# Changing a nanobody against a HipA N-terminal subdomain 1 domain-containing protein

The target was a HipA N-terminal subdomain 1 domain-containing protein.

Target sequence: MSRKGKVFNQGVLAGLLEESEEGYIFQYDSDYLARSGSRPICLTMPKQKEPYVSEHLFPFFHGLLAEGVTKDLQCRDLKIDENDHFGRLLKTANFDIIGSVTVEEGLSL

Starting nanobody, numbered sequentially along the chain: QLQLVESGGGLVQAGGSMRLSCAASRNISDTYAGWHRQAPGKQRELVAKIVGSYTYHADSVKGRFTISRDNTKNTVYLQMNSLKVEDTAVYYCAAYEIRDNEDYWGQGTQVTVSS

Predicted structure:
Amino acid sequence: MSRKGKVFNQGVLAGLLEESEEGYIFQYDSDYLARSGSRPICLTMPKQKEPYVSEHLFPFFHGLLAEGVTKDLQCRDLKIDENDHFGRLLKTANFDIIGSVTVEEGLSL
Amino acid sequence: QLQLVESGGGLVQAGGSMRLSCAASRNISDTYAGWHRQAPGKQRELVAKIVGSYTYHADSVKGRFTISRDNTKNTVYLQMNSLKVEDTAVYYCAAYEIRDNEDYWGQGTQVTVSS
């Protein structure tokens, strides 16, 4: 079973983030890579055609999650396990406010 | 919409080999693509997936099955070697298209492994 997040940078689709039993995959969208002037989503994940693969949620995405009281309120109100970091990302990072990168929940296979 | 059509299934003796093909109606080089299977009375399970150059194979088939993709033909393959009776199932090609936000499935192709 896998969960997917659509990753946008400044409102433009930048890539697909997937969680599965074997870890995490982030792949930049090919149109985004070809787009003139598009920036990488963060310094540690430069633009490339090959996917990024990790056993753990990439630090950049983990850094998008709320902490402290805001985390407690979000998890209580949305009935999310606070330790399910990917689930929190899918439910809470779909608003663009603080940074340029947002995540929207995608369909699962 | 995206159409997926499996082919290559059939009857094969245990220890034999078979290659499944999944032809896509349009370019799928950016998609999650994969093979799933469903044996009678069992739930559908992931067999293998491919994302760009990254591949994953379920433990039950690792070393025996290999997923691959030919982007010039919009086709995903599953090479199955050293087949076992337990591999008998309907095999489905699947893909997730991010722009449609939709999962797409083929009709399935039967693979039967006889002893």

All structures and effects on binding described here were computed predictions, not laboratory measurements.

## 1. Y to R at position 54

The first mutant changed binder Y54, which lay in CDR2 against target I25 and V53. Carrying arginine, it was predicted to be a weaker binder than the starting design, which remained the incumbent. It could not be placed reliably on the target. A flexible, charged side chain probably suited these two nonpolar strand residues less well than a ring did.

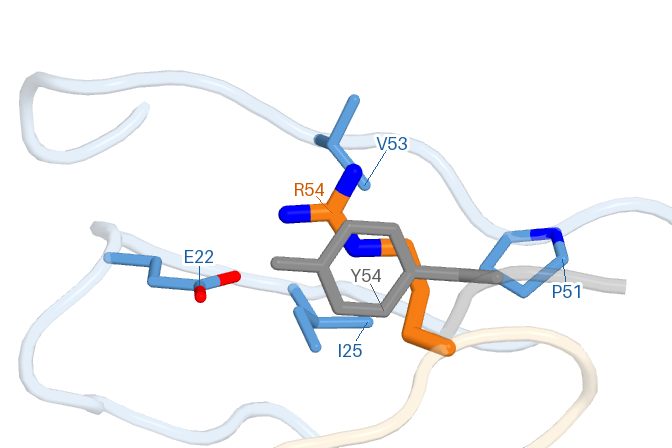
Y to R at position 54 near target E22, I25, P51 and V53, with the old side chain gray, the new one orange and target residues blue. Here and below, any dashes link polar atoms that lie close in one sampled model; the text follows the consensus of the predictions, so the two can differ.

## 2. V to G at position 51

Binder V51, also in CDR2, rested on target I25 and Q27. The glycine form gripped the target less tightly in the model and was set aside. Its position was uncertain, but removing the side chain presumably left I25 less well covered.

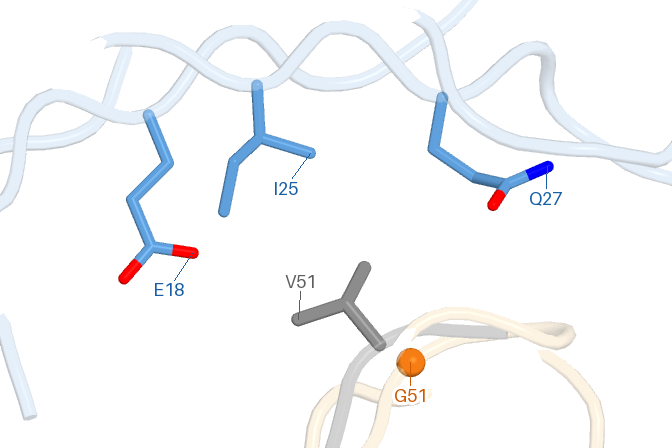
V to G at position 51, with target E18, I25 and Q27.

## 3. R to H at position 99

In CDR3, binder R99 formed salt bridges with target D29 and D31. With histidine substituted, the target was expected to be held more tightly, and this mutant became the incumbent.

H99 hydrogen-bonded to target D29. Elsewhere, the backbone of binder S53 gained a hydrogen bond to target E50, and binder D30 no longer sat close to the like charge of target D29. These adjustments may have outweighed the lost salt bridges, which often contribute little when exposed to water.

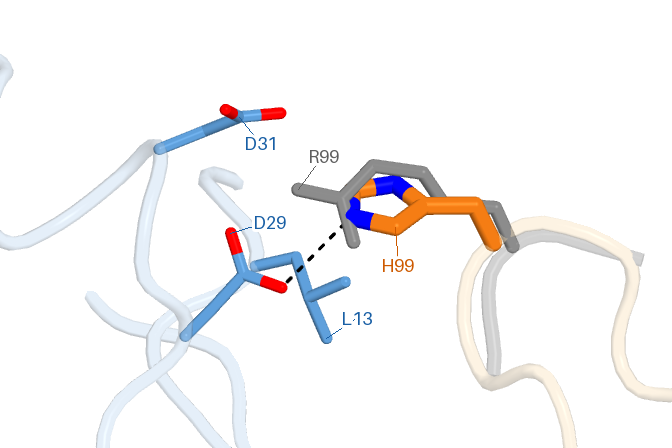
R to H at position 99, with target L13, D29 and D31.

## 4. H to K at position 99 and N to D at position 101

Binder H99 hydrogen-bonded to target D29, and its CDR3 neighbor N101 to the backbone of target L107. Together, the changes left predicted affinity about the same, so the incumbent stayed.

K99 formed salt bridges with target D29 and D31. D101 kept the backbone bond, paired with target K6 and lay against G106 and L107. The added contacts did not explain the level result, though one change may have offset the other.

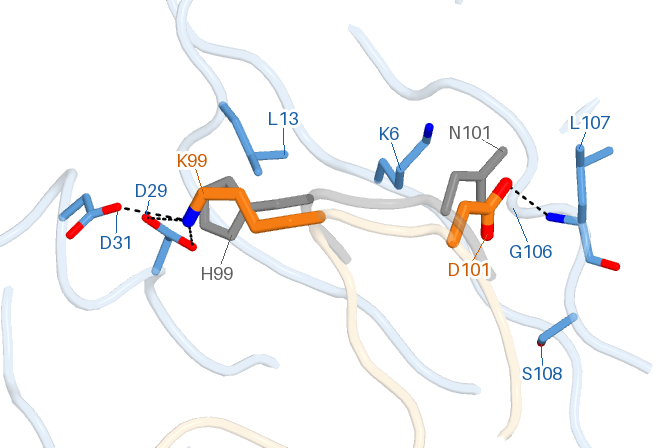
H to K at position 99 and N to D at position 101, with target K6, D29, D31, G106 and L107.

## 5. N to Y at position 101

This mutant replaced only binder N101, the partner of the target's L107 backbone. The binder bearing tyrosine was computed to engage the target less tightly than the incumbent and was dropped. No dependable arrangement emerged. The ring may have been too bulky to preserve the backbone hydrogen bond.

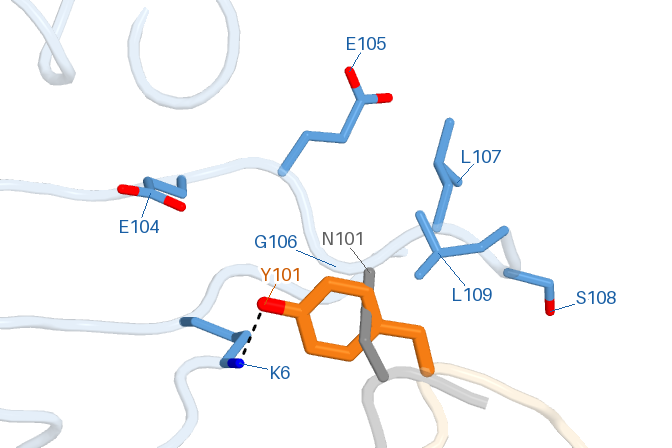
N to Y at position 101, with target K6 and E104 through L109.

## 6. Y to H at position 32 and K to A at position 49

Binder Y32 in CDR1 touched target L16 and E18, while binder K49 in CDR2 formed a salt bridge with that same glutamate. With this pair of changes, the binder ended up binding far worse in the prediction, and neither was kept. The complex was too uncertain to interpret. Losing the charge pair and shrinking the ring were both plausible causes, but their effects could not be separated.

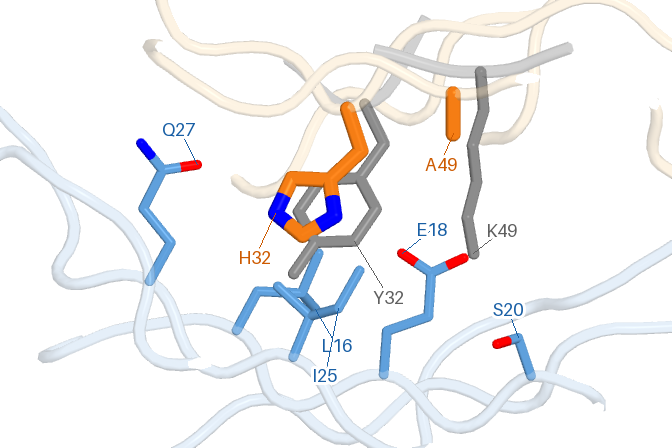
Y to H at position 32 and K to A at position 49, with target L16, E18 and S20.

## 7. V to H at position 51

In the incumbent, binder V51 sat against target I25, Q27 and P51. Carrying histidine, the mutant was predicted to be a much weaker binder and was discarded. It had no well-defined placement. Since glycine had also lost ground, the site appeared to favor a compact nonpolar side chain.

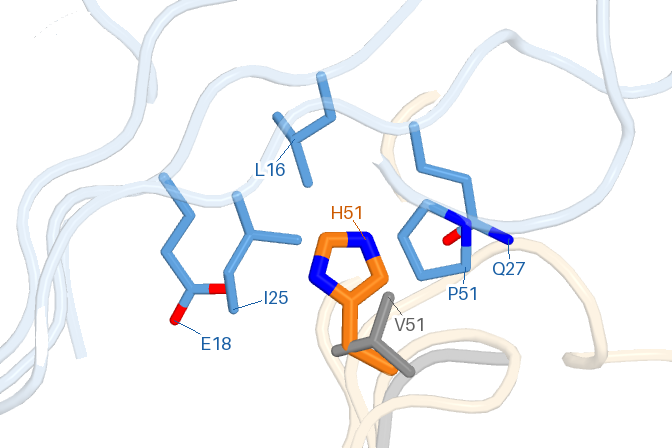
V to H at position 51, with target I25, Q27 and P51.

## 8. G to Y at position 52 and I to N at position 98

Binder G52 in CDR2 only grazed target Q27 and E50, whereas I98 in CDR3 nestled against target K6, L13 and L16. The doubly changed form gripped far less tightly in the model, and the incumbent stood. Its contacts could not be assigned with confidence. Crowding at position 52, a polar amide facing the target's leucines, or both could have been responsible.

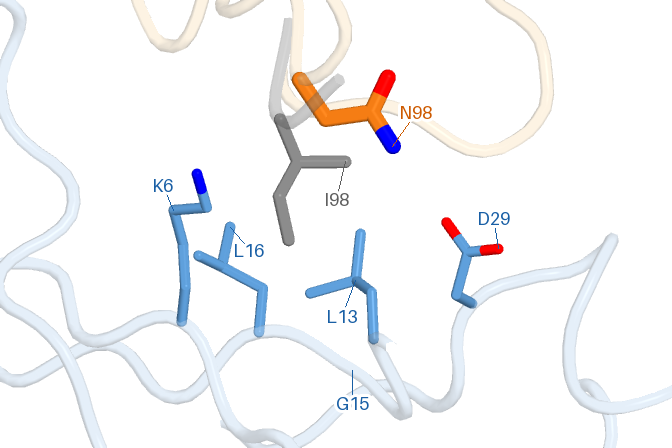
I to N at position 98, with the mutant laid onto the earlier design's pose beside target K6, L13 and L16.

## 9. D to Y at position 103

Binder D103 in CDR3 made only glancing contact with target K4, L107 and S108. With tyrosine in its place, the target was expected to be held far more tightly, and the mutant became the incumbent, retaining H99.

Y103 hydrogen-bonded to target K4 and lay along L107, S108 and L109, while binder D30 gained contact with target S30. Tyrosine probably suited this spot because it offered both a broad surface for the terminal leucines and a polar group for hydrogen bonding.

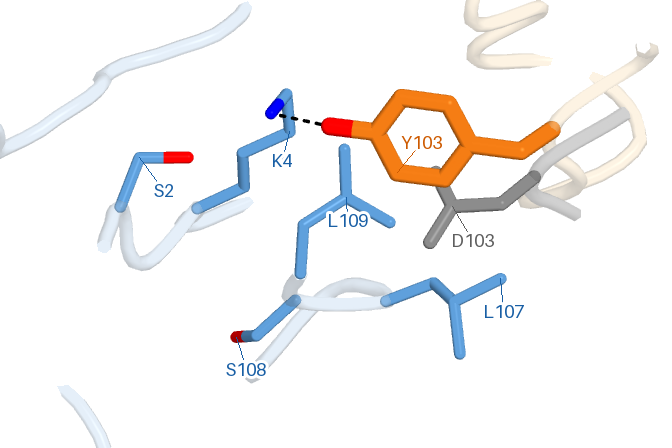
D to Y at position 103, with target K4, L107, S108 and L109.

## 10. I to L at position 98

Binder I98 still touched target K6, L13 and L16. The change to leucine left computed affinity essentially unchanged, and the incumbent stayed. L98 kept those contacts and also reached target G15 and D29, suggesting that either isomer could cover this largely nonpolar patch.

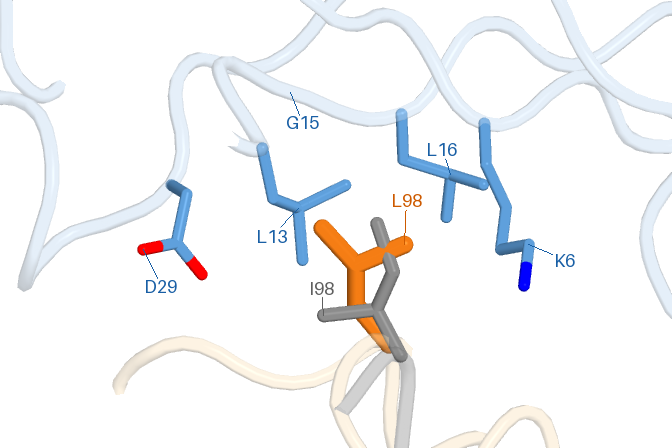
I to L at position 98, with target K6, L13, G15, L16 and D29.

## 11. Y to I at position 96

Binder Y96 in CDR3 lay across the target's strand residues K4 and L16. The binder bearing isoleucine was predicted to engage the target far less tightly than the incumbent and was rejected. Although no trustworthy structure resulted, the loss suggested that nonpolar character could not replace the ring's reach and flat face.

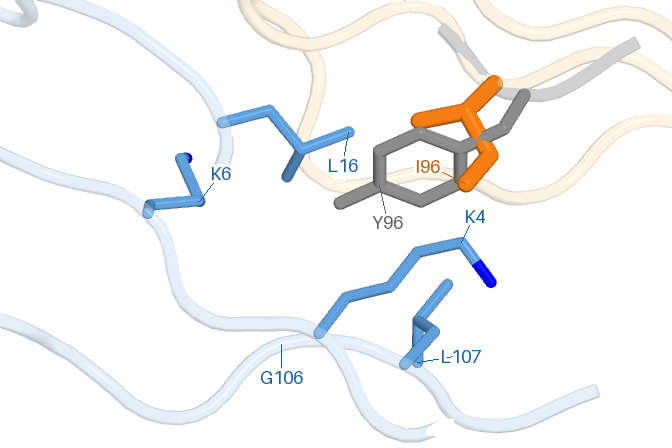
Y to I at position 96, with target K4, K6, L16 and L107.

## 12. Y to M at position 103

Binder Y103 hydrogen-bonded to target K4 and covered L107 through L109. As for methionine, the binder ended up binding worse in the model, so tyrosine stayed. M103 touched only target L109. A hydrogen bond gained between binder K49 and target S20 apparently did not make up for the lost contacts.

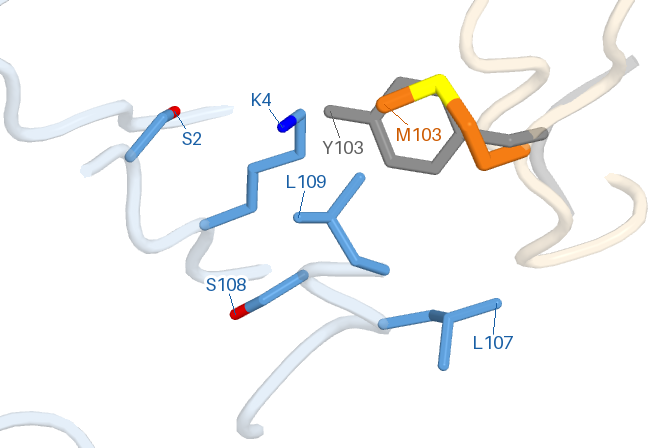
Y to M at position 103, with target K4, L107, S108 and L109.

## 13. I to L at position 98 and N to D at position 101

Binder I98 contacted target K6, L13 and L16, while N101 rested on target G106 and L107 and bonded to the latter's backbone. Carrying both changes, the mutant was predicted to be a stronger binder and became the incumbent.

L98 again extended to target G15 and D29. D101 kept the asparagine's contacts and added packing and a salt bridge with target K6, and binder Y103 settled against target K4. Because leucine alone had been neutral, the new charge pair was a likely contributor. Aspartate was never tried alone, however, so the gain may have required both changes.

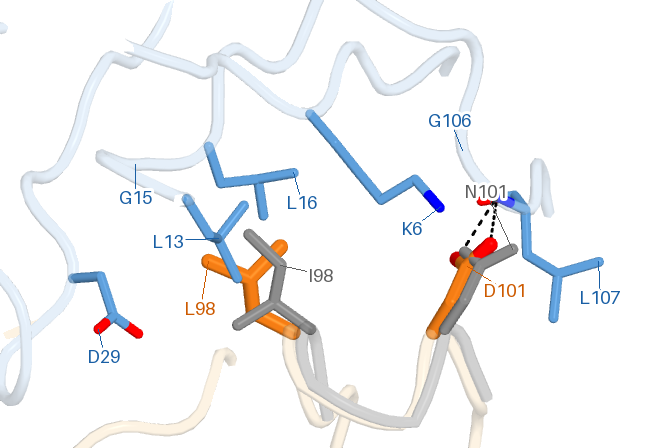
I to L at position 98 and N to D at position 101, with target K6, L13, L16, G106 and L107.

## 14. Y to R at position 103

Binder Y103 now lay against target K4, L107 and L109, still hydrogen-bonded to the lysine. The arginine form had a weaker predicted grip and was not kept. R103 touched target L109 but brought a positive charge near target K4, and binder framework residue W105 lost its contact with L109. Repulsion and poorer packing probably both contributed.

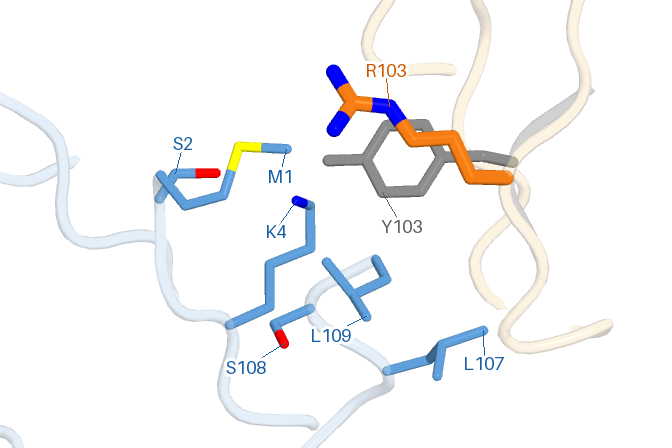
Y to R at position 103, with target K4, L107 and L109.

## 15. Y to D at position 103

This change returned binder Y103, the partner of target K4, L107 and L109, to its starting identity. With aspartate restored, the target was expected to be held more weakly, and the incumbent stood. D103 merely brushed target K4, S108 and L109, although binder Y32 gained contact with target I25. A charge complementary to K4 seemed no substitute for the ring.

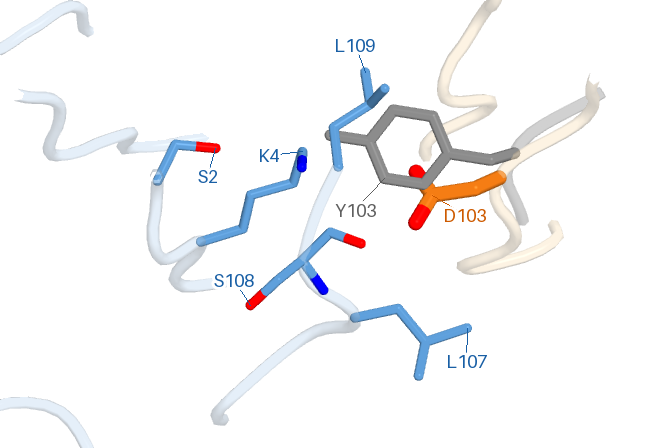
Y to D at position 103, with target K4, L107, S108 and L109.

## 16. D to E at position 30

Binder D30 in CDR1 hydrogen-bonded to S30 in a target helix. Lengthening it to glutamate kept modelled affinity about the same, and aspartate was retained. E30 touched target S30 without the hydrogen bond, suggesting that this bond mattered little.

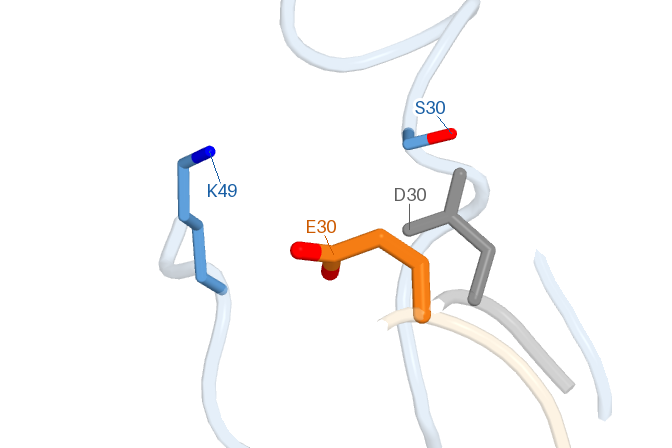
D to E at position 30, with target S30 and K49.

## 17. H to N at position 99

Binder H99 lay against target L13 and D29 and hydrogen-bonded to the latter. The binder bearing asparagine was predicted to engage the target less tightly than the incumbent, so histidine stayed. N99 kept the hydrogen bond but lost the packing, implying that the ring's surface was part of histidine's value.

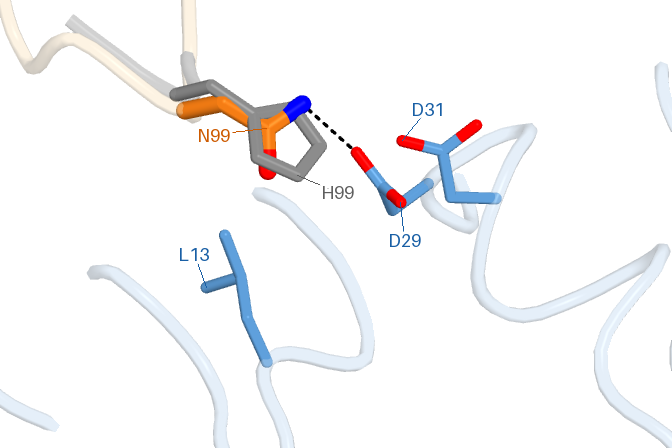
H to N at position 99, with target L13, D29 and D31.

## The final design and what the target favored

The best design was mutant 13, which carried I to L at position 98, R to H at position 99, N to D at position 101 and D to Y at position 103. It was predicted to bind far better than the start, with moderate confidence in the modelled interface.

Final sequence: QLQLVESGGGLVQAGGSMRLSCAASRNISDTYAGWHRQAPGKQRELVAKIVGSYTYHADSVKGRFTISRDNTKNTVYLQMNSLKVEDTAVYYCAAYELHDDEYYWGQGTQVTVSS

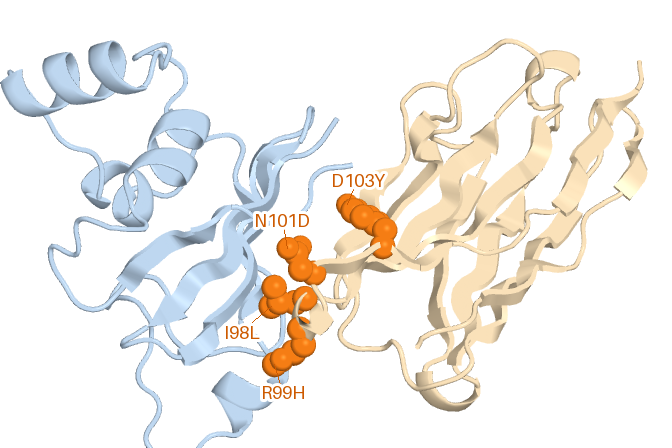
The whole final complex, with the target pale blue, the binder pale orange and the side chains that differ from the start as orange spheres.

In CDR3, the predictions favored tyrosine at position 96, over target K4 and L16, and at position 103, against target K4 and the terminal leucines. Between these, they favored leucine or isoleucine at 98 for target L13 and L16, and histidine at 99 for target L13 and D29. Aspartate at 101, facing target K6 and the L107 backbone, was favored in combination with binder L98.

In CDR2, they favored a compact valine at 51 and tyrosine at 54, both covering target I25. Binder Y32 and K49, which met target E18, appeared worth keeping, though they were tested only together. Position 30 accepted either acidic residue.

The predictions argued against replacing the rings at 54, 96, 99 or 103, introducing rings at 51 or 101, removing the side chain at 51, or combining tyrosine at 52 with asparagine at 98. A positive charge beside target K4 also appeared unfavorable. Overall, they favored well-fitted coverage of the target's nonpolar patches, and extra salt bridges did not reliably improve predicted binding.